Scientist: Which surface of the YggU family protein does this antibody Fv cover? Here are the sequences.

Target: MYIHVKVVAGAPKESFSPRPSRAGQAKSSDHFEVSVKEKAERNEANNRVLALVASHFKVPVAKVRIVNGHRHPSKLLVVED

Starting design: VH: EVQLVQSGAEVKKPGSSVKVSCKASGGTSNSLATSWVRQAPGQGLEWMGVIFPTLGLTNYAQKFQGRVTITADESTSTAYMELSSLRSEDTAVYYCARMDYNPARDESVTYWGQGTLVTVSS VL: NFMLTQPHSVSESPGKTVTISCTRSSGDIDFMFVQWYQQRPGSAPTTVIYDNDERPSGVPDRFSGSIDSSSNSASLTISGLKTEDEADYYCQSLSTSKVADVFGGGTKLTVL

Predicted complex (target, then binder):
């Protein structure tokens, strides 16, 4: 399954919550907002995002991949669930 | 740089099947996904399906569901697309498009094979 | 599902700037992972833009990409046009709820 994440790196507090796929729409099961404490350098933020997504879907981290947006706050991931 | 080499052109009869291979070489990048895309003469690009080999995930365009099978052999860095029950409208150039993740550059770039012409005629 | 609409053709003179649009039909804000491919006559496509605005190594910086989420559109901009830029250009985006790709119909760029 593809999932979309909007990442806030260097946040004071970690979070993982559903968001709507479109402004004014209901929250979806495949769109998330993710805050991580790690800064957006040396892949630290990306690695933490992968861990949080893997934890949410209860899969090994090896089953989660970033497909697009490695250097962007908005990322497309693929998860085998 | 990743290089993708596809199997050679084929001439097929209606009702038969074709299996096209796509072998990757070069670089240290790991494959994320391989898609198959065809282009009929004078037409645009048409997505057929995708495989994520390490995830064991495949998906096909509805148009090809039941006729297409996409597989991969990671040990040889080779992906395959098989299209069955061939018709004249299946005459096209078939491309593999492989997305490779380069961890040193932190980028996922799609590379294209040279294309395989499949001609379906009596 | 959705469609990606591109102009059928565009033309411009060498040294000038051209912009090729890619408009997603009604739907989602997921129009954020746009790829752009260049296909010269008789050749396989090559990637000129990935992730909306990133250039692969070896692609000249006169190629740039952008998106406008409010209009569900993407653009490929080519500045300093060269005759070698004459090609077909395709945009691609991903379906939100499926592991599936959508291609635009392609745009023929003529450099006069």
């Amino acid at each position: 399954m593809y999932i979309h994440v909007k990442v806030v790196a260097g946040a004071p507090k970690e979070s993982f919550s559903p968001r709507p796929s479109r402004a004014g729409q209901a929250k979806s099961s495949d769109h998330f907002e993710v805050s991580v404490k790690e800064k957006a350098e040396r892949n630290e933020a990306n690695n933490r995002v992968l861990a949080l997504v893997a934890s949410h879907f209860k899969v090994p981290v090896a089953k989660v991949r970033i497909v697009n947006g490695h250097r962007h706050p908005s990322k497309l991931l693929v998860v085998e669930d | 740089e990743v290089q993708l080499v596809q199997s050679g052109a084929e001439v097929k009869k209606p009702g038969s099947s074709v299996k096209v291979s796509c072998k990757a070489s070069g670089g240290t990048s790991n494959s994320l996904a391989t898609s198959w895309v065809r282009q009929a003469p004078g037409q645009g690009l048409e997505w057929m399906g995708v495989i994520f080999p390490t995830l064991g995930l495949t998906n096909y365009a509805q148009k090809f569901q039941g006729r297409v099978t996409i597989t991969a052999d990671e040990s040889t860095s080779t992906a395959y697309m098989e299209l069955s029950s061939l018709r004249s409208e299946d005459t096209a150039v078939y491309y593999c498009a492989r997305m490779d993740y380069n961890p040193a550059r932190d980028e996922s770039v799609t590379y294209w094979g040279q294309g395989t012409l499949v001609t379906v005629s009596s | 599902n959705f469609m990606l609409t591109q102009p059928h053709s565009v033309s411009e003179s060498p040294g000038k700037t051209v912009t090729i649009s890619c408009t997603r039909s009604s739907g989602d804000i997921d129009f954020m992972f746009v790829q752009w491919y260049q296909q010269r006559p008789g050749s396989a496509p090559t990637t000129v833009i990935y992730d909306n605005d990133e250039r692969p190594s070896g692609v000249p910086d006169r190629f740039s990409g952008s998106i406008d989420s409010s209009s569900n559109s993407a653009s490929l901009t080519i500045s300093g046009l060269k005759t070698e830029d004459e090609a077909d250009y395709y945009c691609q985006s991903l379906s939100t709820s499926k592991v599936a790709d959508v291609f635009g119909g392609g745009t023929k760029l003529t450099v006069l």

Colleague: It covers several strands and their adjoining loops. Numbering sequentially along each chain, the target offers a largely hydrophobic patch at Tyr2, Val67, Leu76 and Val78, and a polar stretch from Asn68 to His72. All structures here are predicted, and each effect comes from comparing computed interfaces, not from measurement.

Scientist: Round one makes light-chain L94V and S95E. What happens?

Colleague: Leu94 rests against target Tyr2 and Leu76, while Ser95 grazes Tyr2. Computed binding goes up, making this the incumbent, the best design so far and the base for further mutations. Both new residues keep the same partners, so the contacts don't explain the gain.

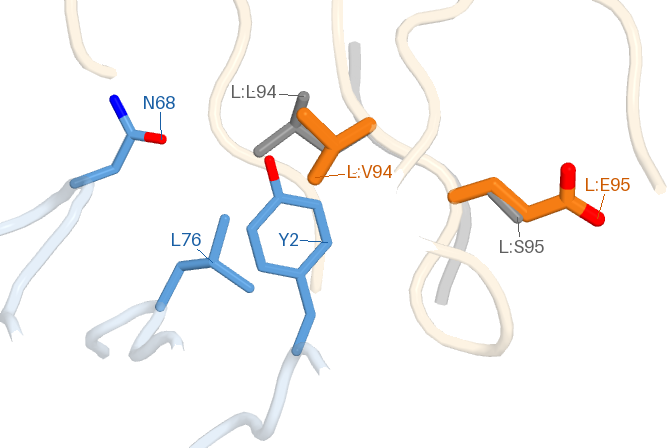
Light-chain L94V and S95E near target Tyr2, Asn68 and Leu76, with old side chains gray, new ones orange and target residues blue. Dashes in these pictures mark polar contacts in a single prediction; the text goes by what most predictions agree on, which may be fewer bonds.

Scientist: What about heavy-chain D106E with light-chain V99I?

Colleague: Asp106 lies against target Arg71, and Val99 against target Met1 and Tyr2. The pair is predicted to be advantageous and is carried forward. Glu106 only skims the target, Ile99 keeps valine's partners, and heavy-chain Thr54 gains a hydrogen bond to target Arg65. Isoleucine may fill its site better, though neither mutation is tested alone.

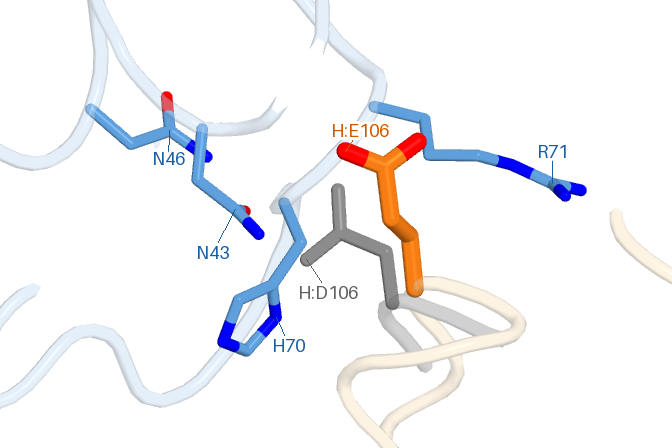
Heavy-chain D106E near target Asn43, His70 and Arg71.

Scientist: And heavy-chain L55E with light-chain D51T?

Colleague: Leu55 contacts target Lys63, Arg65 and Val78; Asp51 hydrogen-bonds to target Asn68, Gly69 and His72. Computed binding goes down sharply. Glu55 forms a salt bridge with target Arg65 but sits near the target's negative Glu80, and Thr51 holds only Asn68. Repulsion and lost contacts probably outweigh the new bridge.

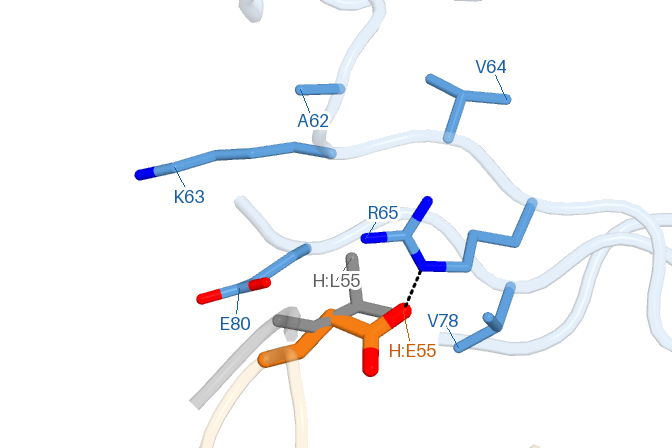
Heavy-chain L55E near target Lys63, Arg65, Val78 and Glu80.

Scientist: How do heavy-chain F52L and L57I fare?

Colleague: Phe52 sits against target Tyr2 and Val78, and Leu57 against target Glu80. They are predicted to be severely damaging. Leu52 merely brushes target Val67, and Ile57 target Val78, suggesting that this patch needs shape and reach as well as hydrophobicity.

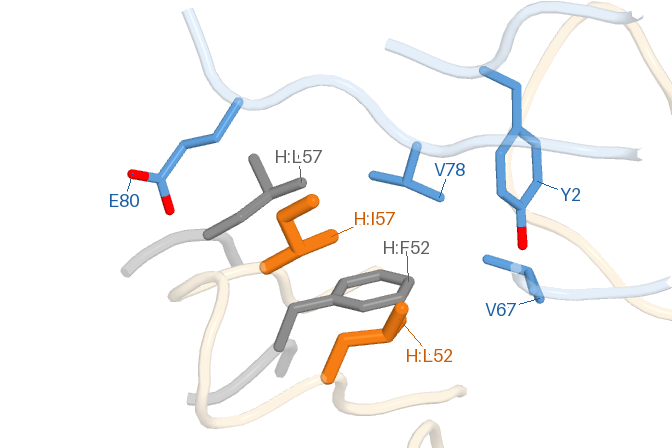
Heavy-chain F52L and L57I near target Tyr2, Val67, Val78 and Glu80.

Scientist: What comes of light-chain D51Q and I99F?

Colleague: Asp51 hydrogen-bonds to the target's polar stretch, and Ile99 covers target Met1 and Tyr2. Computed binding goes down steeply. The antibody cannot be placed reliably, so its new contacts are unknown; either larger side chain might crowd its site.

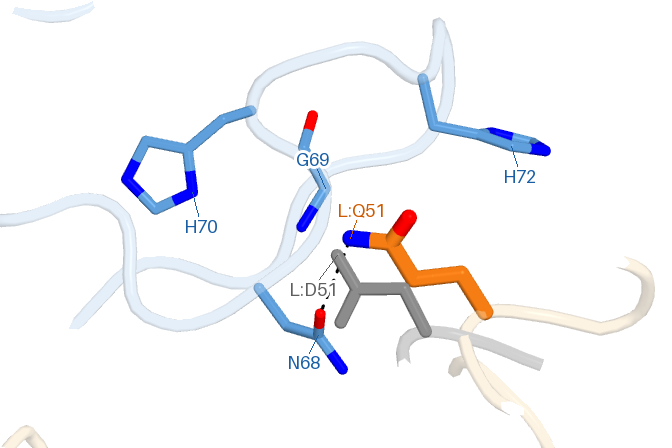
Light-chain D51Q near target Asn68, Gly69 and His72.

Scientist: And heavy-chain L55W with Y101F?

Colleague: Leu55 meets target Lys63, Arg65 and Val78; Tyr101 touches target His70 and hydrogen-bonds to target Asn43. This round is predicted to be damaging. Trp55 spreads over more of the target, while Phe101 keeps His70 but lacks the hydroxyl for Asn43. Light-chain Asp51 also loses its backbone bond to target His72. The broader contact apparently fails to compensate.

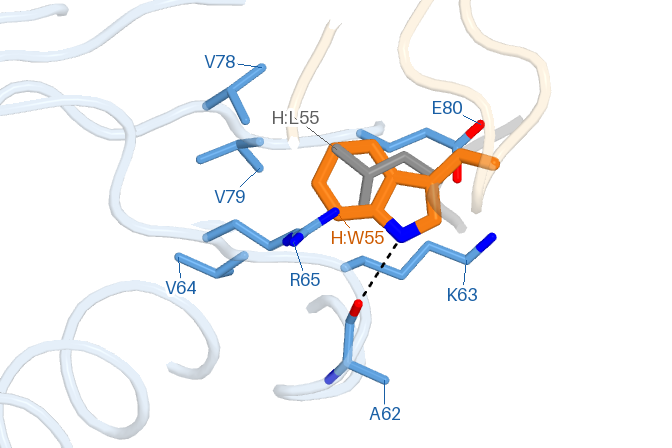
Heavy-chain L55W near target Ala62, Lys63, Arg65, Val78 and Glu80.

Scientist: What do heavy-chain E106D and light-chain M32T do?

Colleague: Glu106 skims target Asn43, His70 and Arg71, and Met32 has no stable partner. Computed binding goes up, giving a new incumbent. The restored Asp106 settles against Arg71, and Thr32 grazes target His4. Light-chain Asp30, Phe31 and Ser69 gain contacts with target His4, Pro20 and Arg22, respectively. Threonine may help seat its loop, but the pairing leaves the credit uncertain.

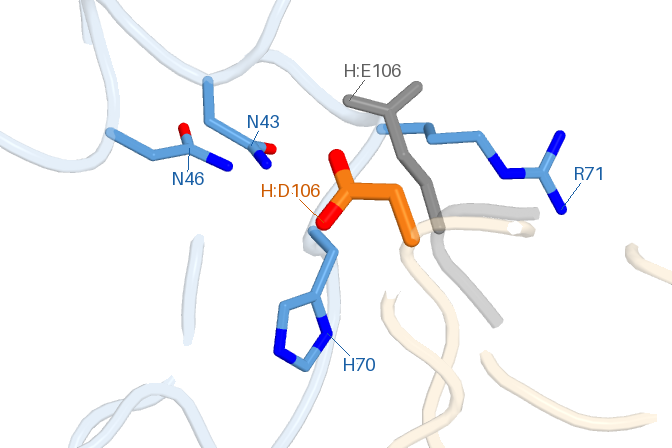
Heavy-chain E106D near target Asn43, His70 and Arg71.

Scientist: How about heavy-chain D106G with light-chain V94I?

Colleague: Asp106 contacts target Arg71, and Val94 target Tyr2. The combination is predicted to be damaging. Ile94 adds target Leu76, but Gly106 hardly reaches Arg71, and light-chain Glu54 loses its salt bridge to that arginine. A looser hold on the polar stretch may be responsible.

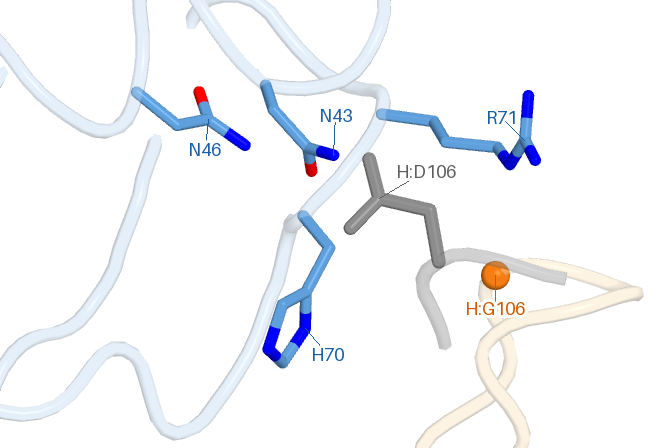
Heavy-chain D106G near target His70 and Arg71.

Scientist: And light-chain I29L with E95Y?

Colleague: Ile29 lightly touches target Arg22, as Glu95 does target Tyr2. Computed binding goes down. Leu29 has no lasting contact, and Tyr95 only brushes target Tyr2 and His4. The cost may be indirect, since light-chain Phe31 loses target Pro20 and light-chain Gln35 loses its hydrogen bond to target Asn68.

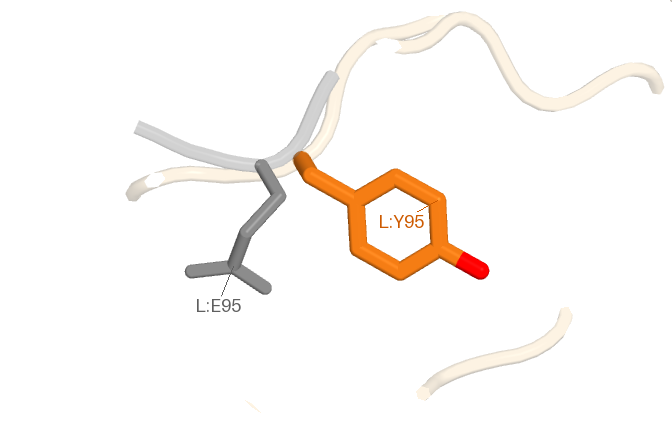
Light-chain E95Y, with no target residue close enough to draw.

Scientist: What follows from light-chain D51Y and I99L?

Colleague: Asp51 bonds to target Asn68 and the Gly69 backbone; Ile99 lies against target Met1 and Tyr2. These mutations are predicted to be highly damaging. No dependable arrangement of the complex emerges. A bulky ring plausibly fits poorly where the short aspartate sits, although Leu99 could contribute.

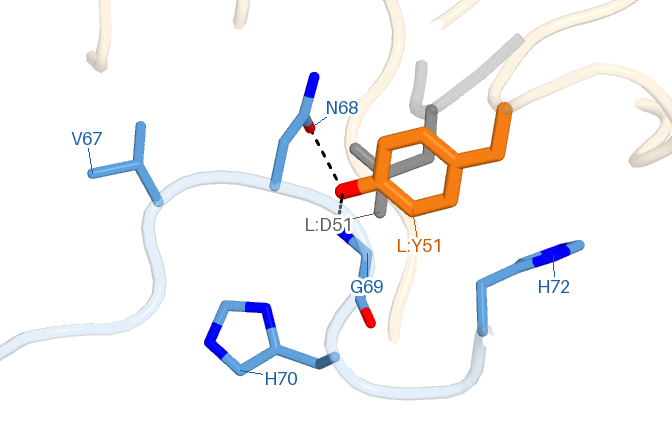
Light-chain D51Y near target Asn68, Gly69 and His72.

Scientist: And heavy-chain L32P with light-chain T96S?

Colleague: Leu32 covers target Arg65 and Val67, and Thr96 meets target His31. Here computed binding goes down. Pro32 makes no consistent contact, Ser96 trades His31 for a backbone bond to target His4, and heavy-chain Phe52 loses target Tyr2. Reduced packing is a likely cause.

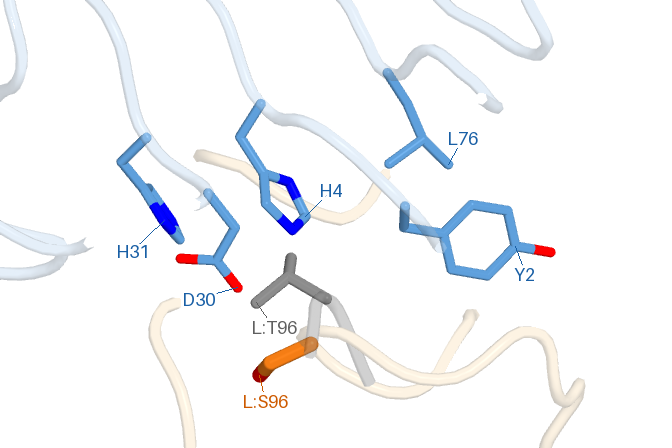
Light-chain T96S near target His4, Asp30 and His31.

Scientist: What about light-chain Y50N and D53A?

Colleague: Tyr50 hydrogen-bonds to target Arg71, and Asp53 to target His72. The pair is predicted to be tolerated, and with no clear gain the incumbent stays. Asn50 just reaches target Asn68, while Ala53 has no regular partner. Those two hydrogen bonds therefore seem dispensable.

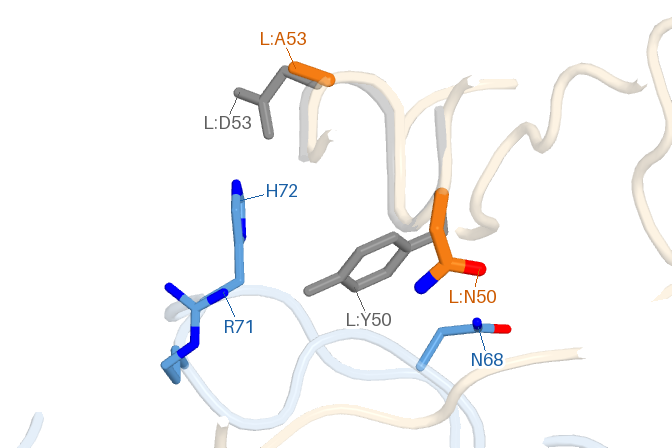
Light-chain Y50N and D53A near target Asn68, Arg71 and His72.

Scientist: How does heavy-chain F52L do alongside light-chain S97K?

Colleague: Phe52 spans target Tyr2 and Val78, and the Ser97 backbone bonds to target Asp30. Computed binding goes down. Leu52 retains only Val78, Lys97 loses that bond, and light-chain contacts with target Pro20 and Arg22 thin out. Both rounds containing F52L lose its Tyr2 contact, which suggests the ring matters.

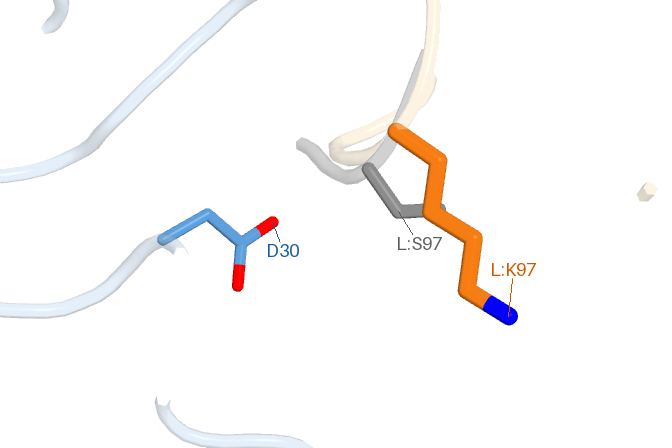
Light-chain S97K near target Asp30.

Scientist: And heavy-chain F52K with L55D?

Colleague: Both original residues touch target Val78, with Phe52 also on target Tyr2 and Leu55 on target Lys63 and Arg65. The round is predicted to be severely damaging. The modelled placement is too uncertain to read, but putting charges against hydrophobic surface is probably costly.

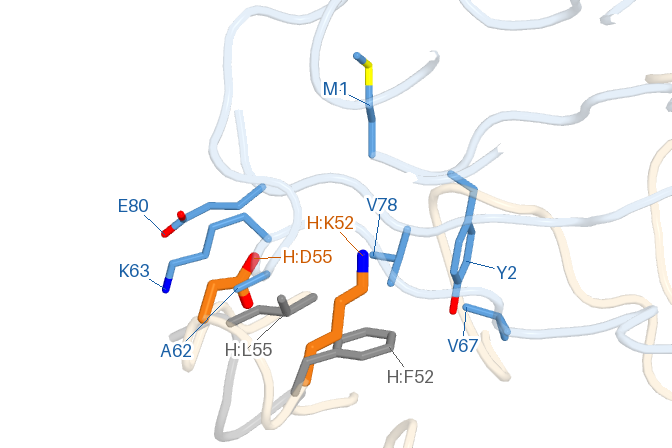
Heavy-chain F52K and L55D, laid onto the incumbent's pose, near target Tyr2, Lys63, Val78 and Glu80.

Scientist: What happens with heavy-chain S31T and light-chain D53N?

Colleague: Ser31 has no persistent contact, and Asp53 bonds to target His72. Computed binding is essentially unchanged, so the incumbent remains. Neither replacement engages the target steadily, again suggesting that this bond to His72 adds little.

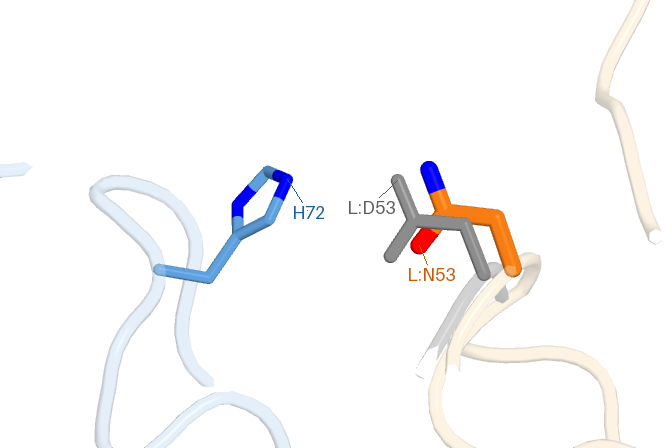
Light-chain D53N near target His72.

Scientist: And heavy-chain L32I with light-chain D53E?

Colleague: Leu32 rests on target Arg65 and Val67, while Asp53 has its bond to target His72. The mutations are predicted to be tolerated but are not kept. Ile32 preserves both contacts, and Glu53 only grazes His72. A similar hydrophobic side chain seems able to stand in for leucine.

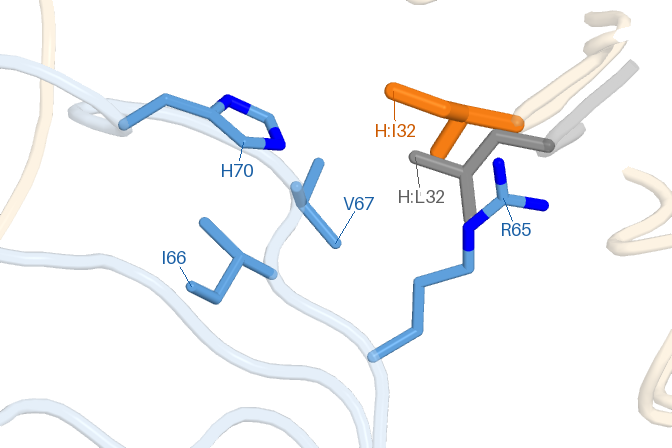
Heavy-chain L32I near target Arg65 and Val67.

Scientist: What if heavy-chain L32I comes with light-chain F31L?

Colleague: Leu32 has those same partners, and Phe31 touches target His4, Arg19, Pro20, Ser21 and His31. Computed binding stays about level, leaving the incumbent in place. Ile32 again keeps its contacts; Leu31 retains His31 and bonds through its backbone to His4. The ring's wider reach appears unnecessary.

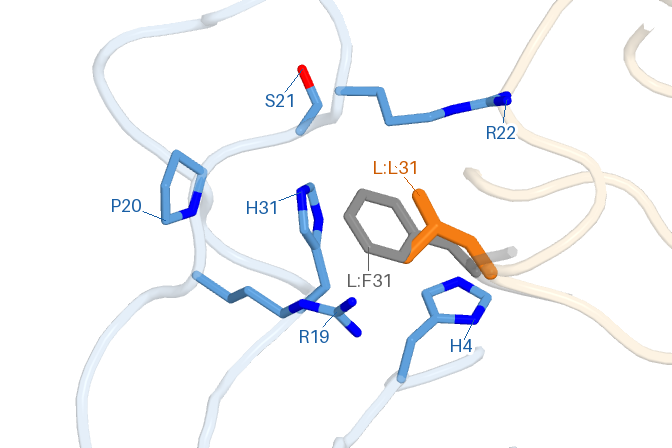
Light-chain F31L near target His4, Arg19, Pro20, Ser21 and His31.

Scientist: How about heavy-chain Y101V with light-chain T96W?

Colleague: Tyr101 leans on target His70, and Thr96 on target His31. Together they are predicted to be damaging. Trp96 adds target His4, but Val101 makes only glancing contacts, and heavy-chain Thr54 loses its bond to target Arg65. Valine may be too short, or tryptophan may displace its neighbors.

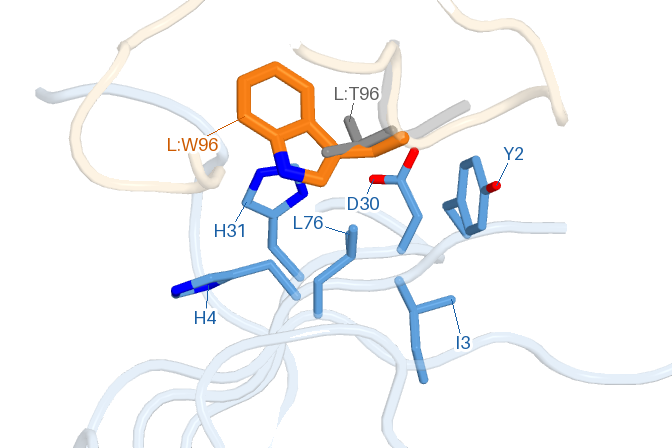
Light-chain T96W near target Tyr2, His4 and His31.

Scientist: Which design comes out best overall?

Colleague: The incumbent from round seven, with light-chain M32T, L94V, S95E and V99I and the starting heavy-chain sequence. Its predicted binding is far better than the start's, and its modelled interface is moderately confident.

Final design: VH: EVQLVQSGAEVKKPGSSVKVSCKASGGTSNSLATSWVRQAPGQGLEWMGVIFPTLGLTNYAQKFQGRVTITADESTSTAYMELSSLRSEDTAVYYCARMDYNPARDESVTYWGQGTLVTVSS VL: NFMLTQPHSVSESPGKTVTISCTRSSGDIDFTFVQWYQQRPGSAPTTVIYDNDERPSGVPDRFSGSIDSSSNSASLTISGLKTEDEADYYCQSVETSKIADVFGGGTKLTVL

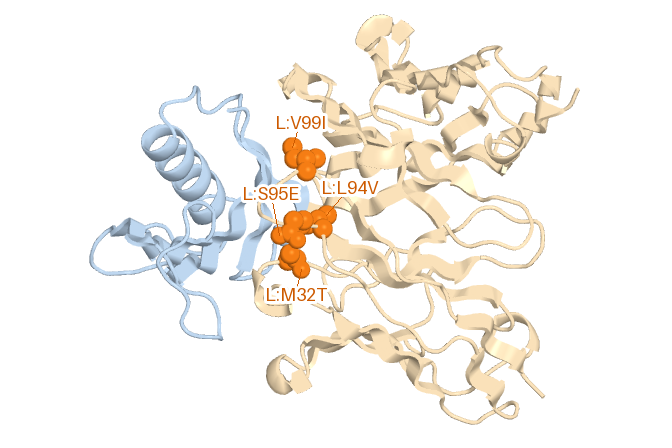
The final complex, with the target pale blue, the binder pale orange and side chains that differ from the start as orange spheres.

Scientist: So what does this target want from a binder?

Colleague: Because the mutations come in pairs, preferences at single positions are inferences. On the target's strands, the predictions favor fitted hydrophobic side chains: an aromatic ring at heavy-chain 52, leucine at heavy-chain 55, and leucine or isoleucine at heavy-chain 32. Light-chain Val94 and Ile99 help cover target Tyr2.

Along the polar stretch, they favor the short, hydrogen-bonding light-chain Asp51 at target Asn68 and Gly69, and heavy-chain Tyr101 against target His70. Acidic residues at heavy-chain 106 and light-chain 54 suit target Arg71. There is more latitude at light-chain 31, 50 and 53.

The predictions argue against charges at heavy-chain 52 and 55, proline at heavy-chain 32, glycine at heavy-chain 106, and replacing light-chain Asp51, whether with threonine or something larger.